# An antibody Fv against Gallaecimonas YifE

The surface this antibody covers on its target, the UPF0438 protein YifE from Gallaecimonas, is one face of a helix and the loops on either side. The heavy chain (HC) lies over the preceding loop and much of the helix, while the light chain (LC) mainly grips the following loop. All structures and binding effects here are computed estimates, which only experiments could confirm.

Target sequence: MQTSFVSSKRFFDQKHFPHGFARSGDFTRSEANLLEAHGQSLQALASGLLSPATAEEHQFLETCQGTRQPASALEKVWAKYQRILDNRKRVLTLCDDWASLRNAKARYDEPDDSSED

Starting Fv: VH: EVQLQESGPSLVKPSQTLSLTCSVTGDTSKIGLWSWIRKFPGNKLEYMGYIFLAGSTLYHPSLKSRISITRDTSKNQYYLQLNSVTTEDTATYYCASGGGKVWGAGTTVTVSS VL: DIVLTQSPATLSVTPGDSVSLSCRASQSVSTNLHWYQQKSHESPRLLIKYATKLMSGIPSRFSGSGSGTDFTLSINSVETEDFGMYFCQQAEDTPYTFGGGTKLEIK

The predicted pose of the binder on its target:
């Protein structure tokens, strides 16, 4: 039986969560642990860099593409992470528009290409 | 927004291979799953299979021995190949994004001698 | 494969009537059940996903309910533009499958 969501290193998002997931106030310890343990493989699968090899990985991708709802803890935490990034992108865009008028930089960098269709 | 258009032959003889192309225009940067679906006479729909951006596919088990879904990401094209067709493969064929969020216009294929 | 059974096969109504269309699954699909509308000479259009989530641009007279094995698409006060075919589709397990459809037609 093939193991799903194998990651070679712990996952961090220095750009959006410079103090880690657990310290952000957005994730429980359990959620943060899942992201740290599996986020590398989740991101690689979601971005298309890695092909799914197991039924669980296929189902994860279906969830990412919006054909089915998140069901597993891992699917739910990844969906939550994406929602937080999308919300921060929206807020940052509004701030960037204002800052552009005053020639000021936003405090928080806008993530590249993070929105779902 | 994306637009999908199917193209290929409208008539195929039994035992031949049906080949269809889905041409996609618009912003595809957020779409990572592309599907082929067909509608038989009598309004029956069948989800034939799909392909992920990375190239992995899932096929309907009844078609697995004769279906191939492939892609050319540089052309934004997705391909359906169905081998050894019979008159039972007569249908309107659709490509769709995200499993059914946006559908192509459809192309009717008749399998007849 | 998960079999979806839609009933009735045909539903004849007068504009202004309220109707319910049924979709029953052979095993639980949780809330991974979607509804499509297909009018004559058109491609299917996604109306509702996840049993209850109305898609953007779809009139509020459409609603969905259910979970598990029994699902309903409701149309409050049918309008003339609503006549056509309605299909349910499950995405709980591969292969994804469709119901046989319900034809909504003018009485």
């Amino acid at each position: 039986m093939q193991t799903s969501f194998v990651s070679s290193k712990r996952f961090f998002d220095q750009k959006h969560f410079p103090h880690g997931f657990a310290r952000s106030g957005d994730f429980t310890r359990s959620e943060a642990n899942l992201l740290e343990a599996h986020g590398q493989s989740l991101q690689a699968l979601a971005s298309g860099l890695l092909s799914p090899a197991t039924a669980e990985e296929h189902q994860f991708l279906e969830t990412c593409q919006g054909t089915r709802q998140p069901a597993s803890a891992l699917e739910k935490v990844w969906a939550k992470y994406q929602r937080i990034l999308d919300n921060r992108k929206r807020v940052l865009t509004l701030c960037d528009d204002w800052a552009s008028l005053r020639n000021a930089k936003a405090r928080y960098d806008e993530p590249d290409d993070s929105s779902e269709d | 927004e994306v637009q999908l258009q199917e193209s290929g032959p409208s008539l195929v003889k039994p035992s031949q291979t049906l080949s269809l192309t889905c041409s996609v225009t618009g912003d595809t940067s957020k779409i990572g799953l592309w599907s082929w679906i067909r509608k038989f006479p009598g309004n029956k729909l069948e989800y034939m299979g799909y392909i992920f951006l990375a190239g992995s596919t899932l096929y309907h088990p009844s078609l697995k021995s004769r279906i191939s879904i492939t892609r050319d990401t540089s052309k934004n094209q997705y391909y359906l190949q169905l081998n050894s067709v019979t008159t039972e493969d007569t249908a309107t064929y659709y490509c769709a994004s995200g499993g059914g969020k946006v559908w192509g216009a459809g192309t009717t294929v008749t399998v007849s001698s | 494969d998960i079999v979806l059974t839609q009933s009735p096969a045909t539903l004849s109504v007068t504009p202004g009537d309220s109707v319910s269309l049924s979709c029953r699954a052979s095993q639980s699909v949780s809330t991974n059940l979607h509804w499509y509308q297909q009018k004559s000479h058109e491609s299917p259009r996604l109306l509702i996903k996840y049993a209850t989530k109305l898609m953007s641009g779809i009139p509020s007279r459409f609603s969905g309910s259910g979970s598990g094995t029994d699902f309903t698409l409701s149309i409050n006060s049918v309008e003339t533009e609503d006549f056509g075919m309605y299909f349910c589709q499950q995405a709980e397990d591969t292969p994804y499958t469709f119901g046989g459809g319900t034809k909504l037609e003018i009485k």

Residues are numbered sequentially along each chain, not by an antibody scheme. Binder residues carry the prefix HC or LC, and all others belong to the target. Each trial mutates the reference, meaning the best design so far, and is compared with it.

## Trial 1: HC L58N, HC G99P and LC T31R

Is the variant with HC L58N, HC G99P and LC T31R a stronger binder? No, it is predicted to bind about as well, so the reference stays.

In CDR-H3, HC G99 only grazes target T67, whereas proline rests against G66 and T67. In CDR-L1, LC T31 hydrogen-bonds to Q69, which arginine hardly reaches. HC position 58, in CDR-H2, stays at the fringe of the interface, and LC Y96 stops packing against E62. Gains and losses may cancel, but the trial cannot separate them.

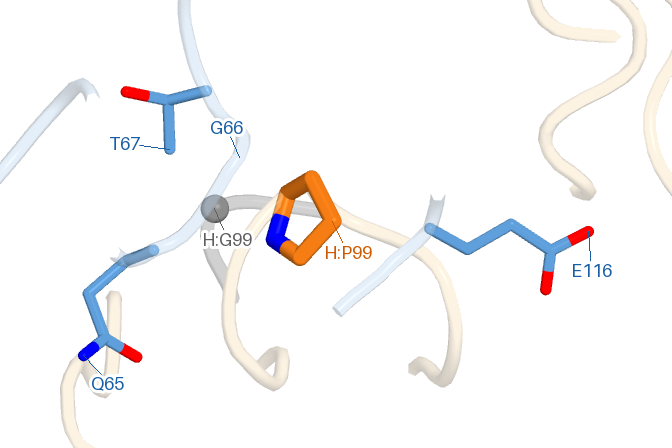
HC G99P near target Q65, G66, T67 and E116, with the old binder overlaid on the new pose, the old side chain gray, the new one orange and target residues blue. Here and below, any dashes link polar atoms that lie close in one sampled model; some don't hold up in repeat predictions, and the text doesn't count them.

## Trial 2: LC T94K

With LC T94K, does the binder still hold onto the target as well as before? Yes, and the prediction is that it holds even better. This variant becomes the reference.

The CDR-L3 threonine scarcely meets E62 on the target helix. Lysine is long enough to lie against that glutamate and form a salt bridge, which probably explains the gain. Elsewhere, LC E92 pairs with R68 and HC L33 gains a backbone hydrogen bond to Q65. The apparent costs are that LC Y96 no longer packs against E62 and HC K30 approaches the like-charged K89.

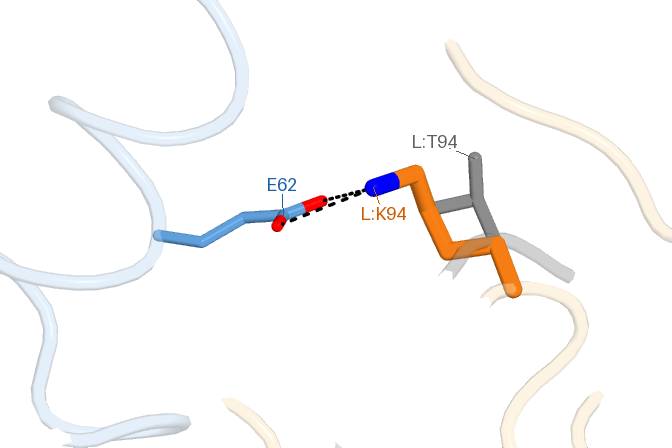
LC T94K beside target E62.

## Trial 3: HC Y50I, HC A54L and LC E92D

Are HC Y50I, HC A54L and LC E92D together likely to gain or lose affinity? They are expected to lose it, and none is kept.

In CDR-H2, HC Y50 packs against E62 and hydrogen-bonds to it, while isoleucine has no hydroxyl and makes only glancing contact. In CDR-L3, the shorter aspartate gives up the salt bridge and backbone hydrogen bond that LC E92 makes with R68. Leucine at HC 54 adds L50 to alanine's contacts with G48 and S51. The lost polar bonds plausibly outweigh that extra packing, though no mutation is tested alone.

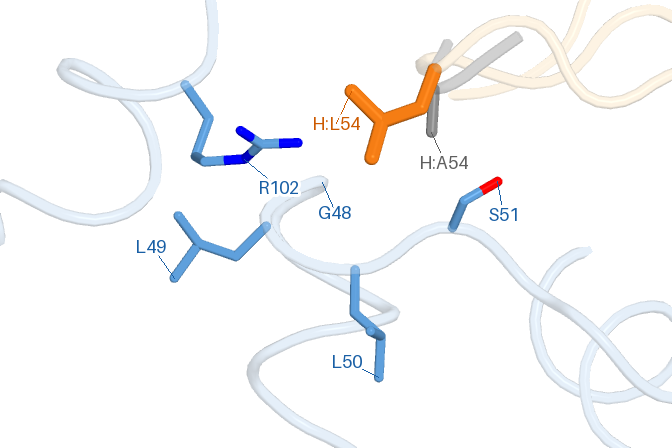
HC A54L near target G48, L49, L50, S51 and R102, with the old binder overlaid on the new pose.

## Trial 4: HC L33T

Is this binder improved by HC L33T? It appears not: computed binding worsens, so leucine stays.

This CDR-H1 leucine lies against target Q65 and makes a backbone hydrogen bond to it. Threonine keeps the packing but loses the bond. LC K94 also stops packing against E62, and LC Y96 loses its hydrogen bond to T67, although other contacts form with H58 and T67. The smaller, branched side chain may let the interface settle less favorably.

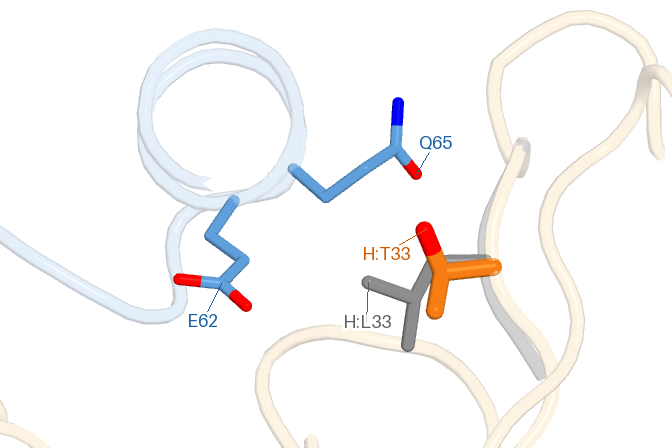
HC L33T beside target E62 and Q65.

## Trial 5: HC S56D, LC Y50A and LC A91P

Can the variant with HC S56D, LC Y50A and LC A91P out-bind the reference? No, it is predicted to fall far short and is discarded.

No reliable bound structure emerges, so only the old contacts offer clues. LC Y50, in CDR-L2, lies against R68 and Q69 and hydrogen-bonds to the backbone of G66 and R68, which alanine's methyl group could not reproduce. LC A91 makes a backbone hydrogen bond to R68 that proline could disturb. HC S56 touches P52 and hydrogen-bonds to H58, and aspartate would put a charge there. Any of these changes could contribute.

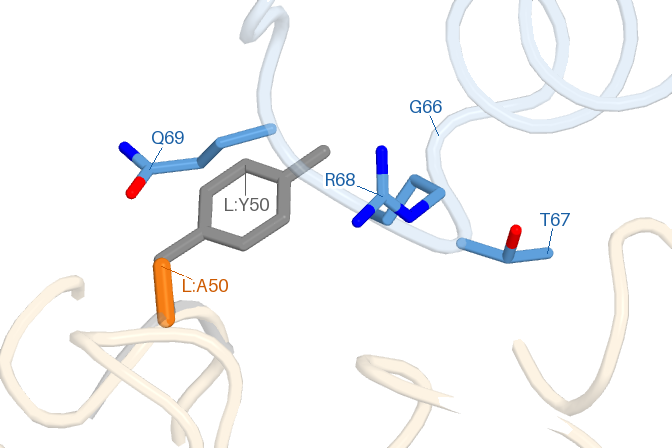
LC Y50A near target G66, T67, R68 and Q69, with the variant overlaid on the earlier design's pose.

## Trial 6: HC F52I

What effect does HC F52I have on binding? The modelled effect is unfavorable, and the reference is unchanged.

The CDR-H2 phenylalanine spans target P52, H58 and L61, bridging loop and helix. Isoleucine retains only P52, and LC Y96 loses its hydrogen bond to T67. Both side chains are hydrophobic, so the ring's breadth and reach seem to be what this patch needs.

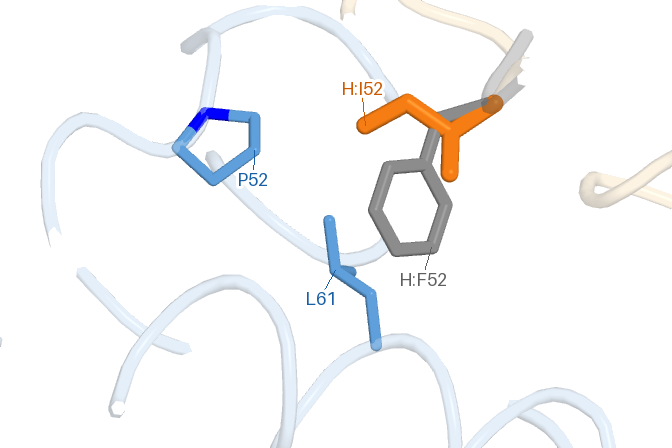
HC F52I beside target P52 and L61, with the old binder overlaid on the new pose.

## Trial 7: LC T31Q

Does LC T31Q make a stronger binder? No, predicted binding is about the same, and threonine is retained.

Glutamine gives up threonine's hydrogen bond to target Q69 and only brushes that residue. As with arginine in trial 1, the bond appears dispensable when another polar side chain takes the position, perhaps because water can satisfy both partners.

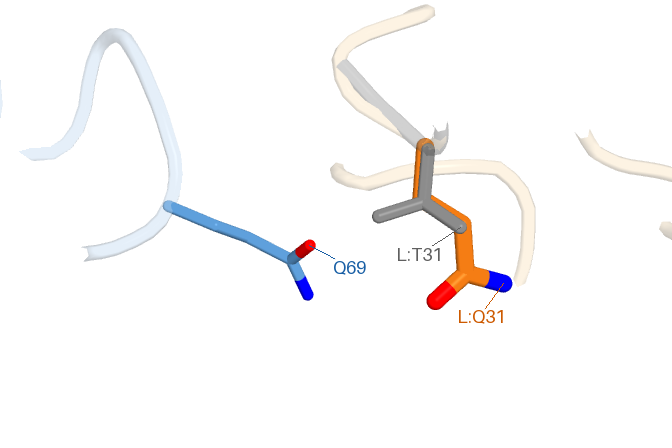
LC T31Q beside target Q69.

## Trial 8: LC T31I

Does the LC T31I variant still hold the target as well as the reference does? No, it is computed to hold less well and is set aside.

Isoleucine replaces the hydrogen bond to Q69 with packing. Glutamine loses the same bond without a clear penalty, so that loss is an incomplete explanation. A nonpolar group may hinder hydration of the Q69 amide while offering nothing to bond with. HC K30 is no longer close to K89, but this does not rescue the variant.

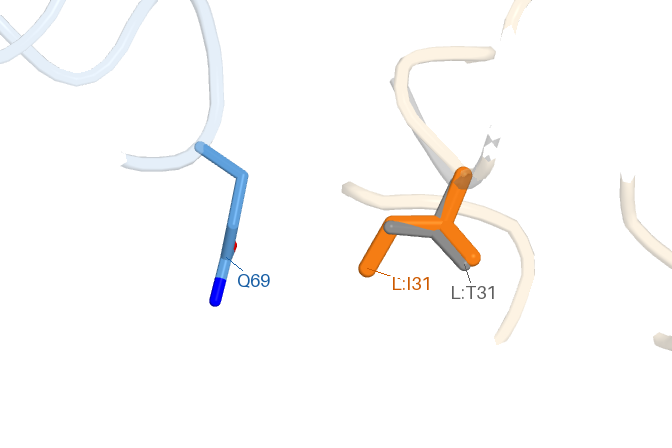
LC T31I beside target Q69.

## Trial 9: HC G32L, LC T31V and LC N32R

Should HC G32L, LC T31V and LC N32R raise or lower affinity? A large drop is predicted, so none is carried forward.

The variant has no dependable pose. In the reference, HC G32 makes a backbone hydrogen bond to Q65, LC T31 bonds to Q69, and LC N32 lies against R68 while bonding to the Q69 backbone. Leucine could crowd the first site, valine removes a hydroxyl from the second, and arginine would bring a positive charge next to R68. Their separate contributions are unknown.

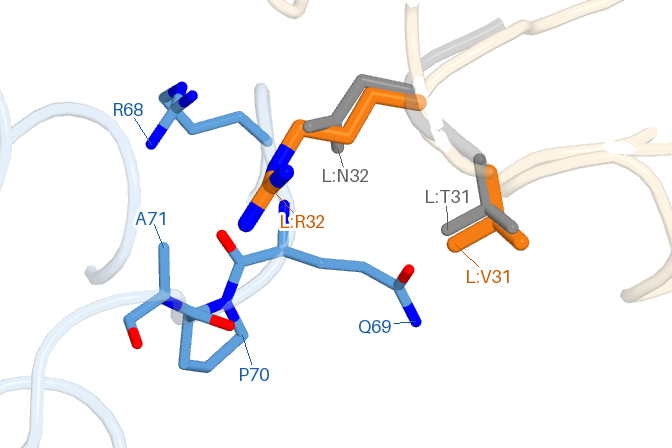
LC N32R and LC T31V near target R68, Q69, P70 and A71, with the variant overlaid on the earlier design's pose.

## Trial 10: HC G99R

Does HC G99R improve this binder? Apparently not: modelled binding becomes far worse, and glycine stays.

The glycine makes only slight contact with target T67, yet arginine here leaves no trustworthy complex. Proline is tolerated within the trial 1 combination, so glycine itself seems not to be essential. More likely, the space suits a compact residue but not a long, charged one.

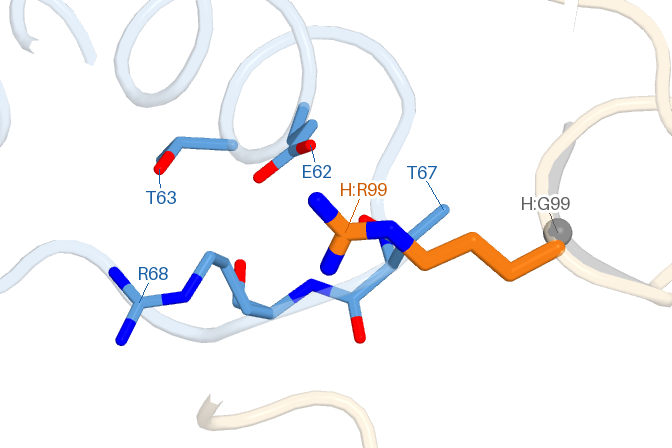
HC G99R near target E62, T63, T67 and R68, with the variant overlaid on the earlier design's pose.

## Trial 11: HC G98Q

Can the HC G98Q variant out-bind the reference? Yes, it is predicted to, and it becomes the new reference.

This CDR-H3 glycine merely skims target Q65 and T67. Glutamine reaches Q65, packs against it and forms a hydrogen bond. Amides can both donate and accept such bonds, so the pairing is a natural explanation for the gain. The close approach of HC K30 to K89 also disappears.

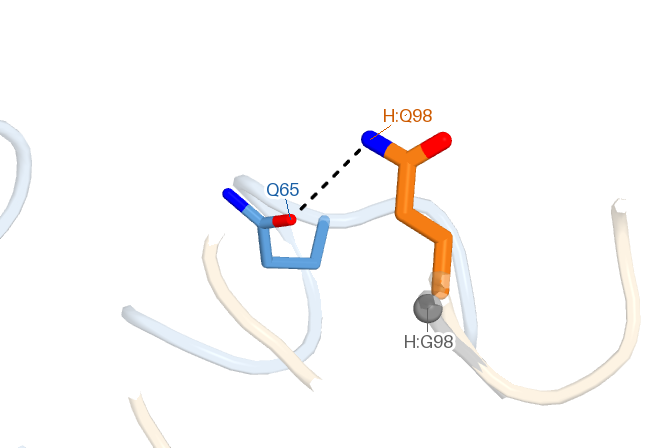
HC G98Q beside target Q65.

## Trial 12: HC S56A

How does HC S56A affect binding? The computed effect is roughly neutral, so the reference stands.

In the current reference, this CDR-H2 serine simply rests on target P52, and alanine does the same. The hydroxyl therefore seems unnecessary against the nonpolar proline ring. A new hydrogen bond from LC K49 to the G66 backbone brings no evident benefit.

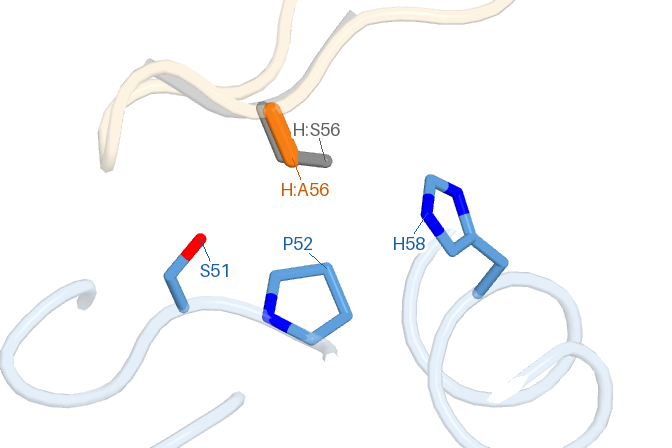
HC S56A near target S51, P52 and H58.

## Trial 13: LC E92W

Is the LC E92W variant a stronger binder? No, it is predicted to be weaker, and glutamate is kept.

Tryptophan packs against target R68 and makes a backbone hydrogen bond to it, but the salt bridge is gone, as is the backbone bond from LC A91 to R68. Together with the aspartate in trial 3, this suggests that the position needs both negative charge and enough length to deliver it.

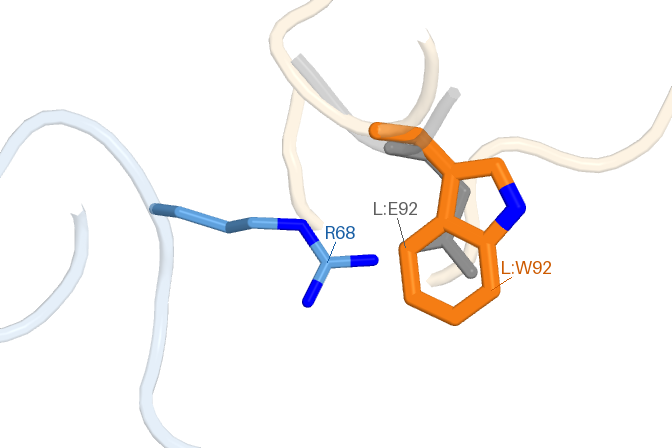
LC E92W beside target R68.

## Trial 14: HC G32L, HC L33N and LC Y50H

With HC G32L, HC L33N and LC Y50H, does the binder hold on as well as before? No, its modelled grip is far weaker, and the mutations are dropped.

Histidine at LC 50 still lies against R68 and Q69 but lacks tyrosine's hydrogen bonds to the G66 and R68 backbone. The CDR-H1 replacements keep their backbone bonds to Q65, and the new leucine also touches C64. However, HC Q98 loses its hydrogen bond to Q65, and LC Y96 its bond to T67. New backbone bonds involving LC K49 and LC E92 apparently cannot compensate. The damage seems distributed and cannot be assigned to one mutation.

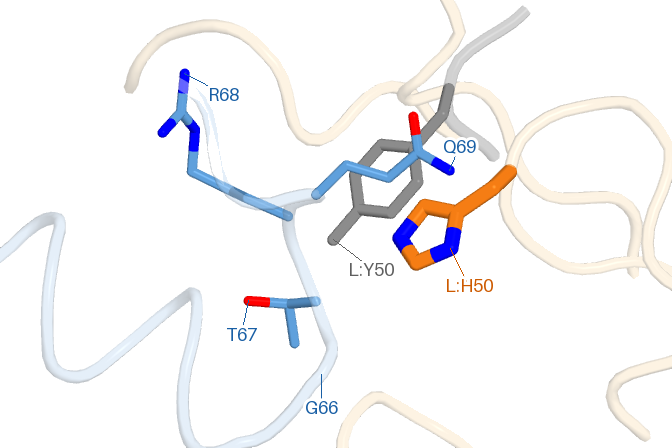
LC Y50H near target G66, T67, R68 and Q69.

## Trial 15: HC A54S, HC S56A and LC D93G

Are HC A54S, HC S56A and LC D93G likely to gain or lose affinity? They are expected to gain it, and all three enter the reference.

Serine at HC 54 preserves alanine's packing against target G48 and S51 and adds a hydrogen bond to S51. HC 56 stays against P52, and neither residue at LC 93 has a lasting target contact. The new bond is a plausible contributor, since HC S56A alone is about neutral. Still, HC A54S is not isolated, and the glycine could act indirectly through CDR-L3.

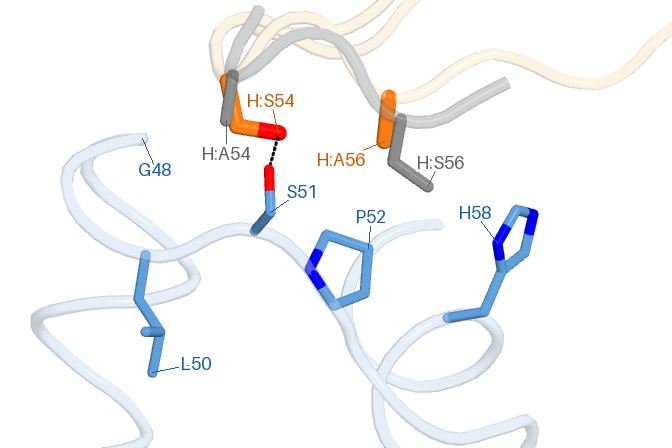
HC A54S and HC S56A near target G48, L50, S51, P52 and H58.

## The best design

The best design carries LC T94K, HC G98Q, HC A54S, HC S56A and LC D93G. It is predicted to bind far better than the starting Fv, with a confidently modelled interface that also includes a salt bridge from HC K30 to target D86.

Final Fv: VH: EVQLQESGPSLVKPSQTLSLTCSVTGDTSKIGLWSWIRKFPGNKLEYMGYIFLSGATLYHPSLKSRISITRDTSKNQYYLQLNSVTTEDTATYYCASQGGKVWGAGTTVTVSS VL: DIVLTQSPATLSVTPGDSVSLSCRASQSVSTNLHWYQQKSHESPRLLIKYATKLMSGIPSRFSGSGSGTDFTLSINSVETEDFGMYFCQQAEGKPYTFGGGTKLEIK

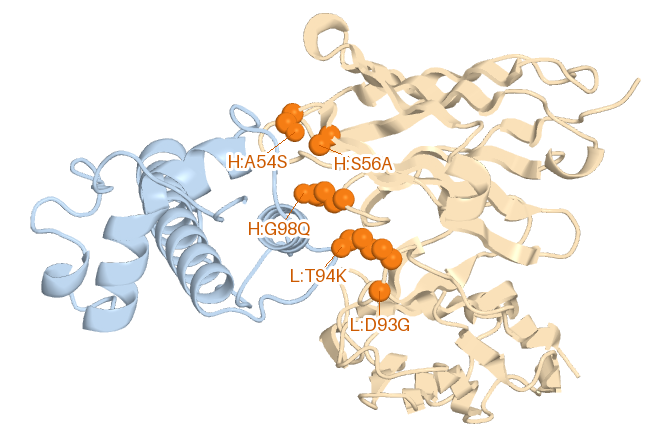
The whole final complex, with the target pale blue, the binder pale orange and side chains that differ from the start as orange spheres.

## What this target wants from a binder

On the target helix, the predictions favor lysine at LC 94 opposite E62, and glutamine at HC 98 with leucine at HC 33 against Q65. Tyrosines at HC 50 and LC 96 also hydrogen-bond to E62. The patch formed by P52, H58 and L61 favors a broad aromatic ring at HC 52. Small residues suit the neighboring loop, with serine at HC 54 and alanine or serine at HC 56.

Along the loop from G66 to Q69, the predictions favor glutamate at LC 92 to pair with R68 and a polar residue at LC 31. LC N32, LC H34 and LC Y50 bond to this loop's backbone and look worth preserving, although none is tested alone.

The single mutations argue against arginine at HC 99, threonine at HC 33, isoleucine at HC 52 or LC 31, and tryptophan at LC 92. Leucine at HC 32 and replacements for LC Y50 are suspect too, but only from combinations. Overall, the predictions favor adding a matched polar partner where there is room, and disfavor trading an existing polar contact for nonpolar packing.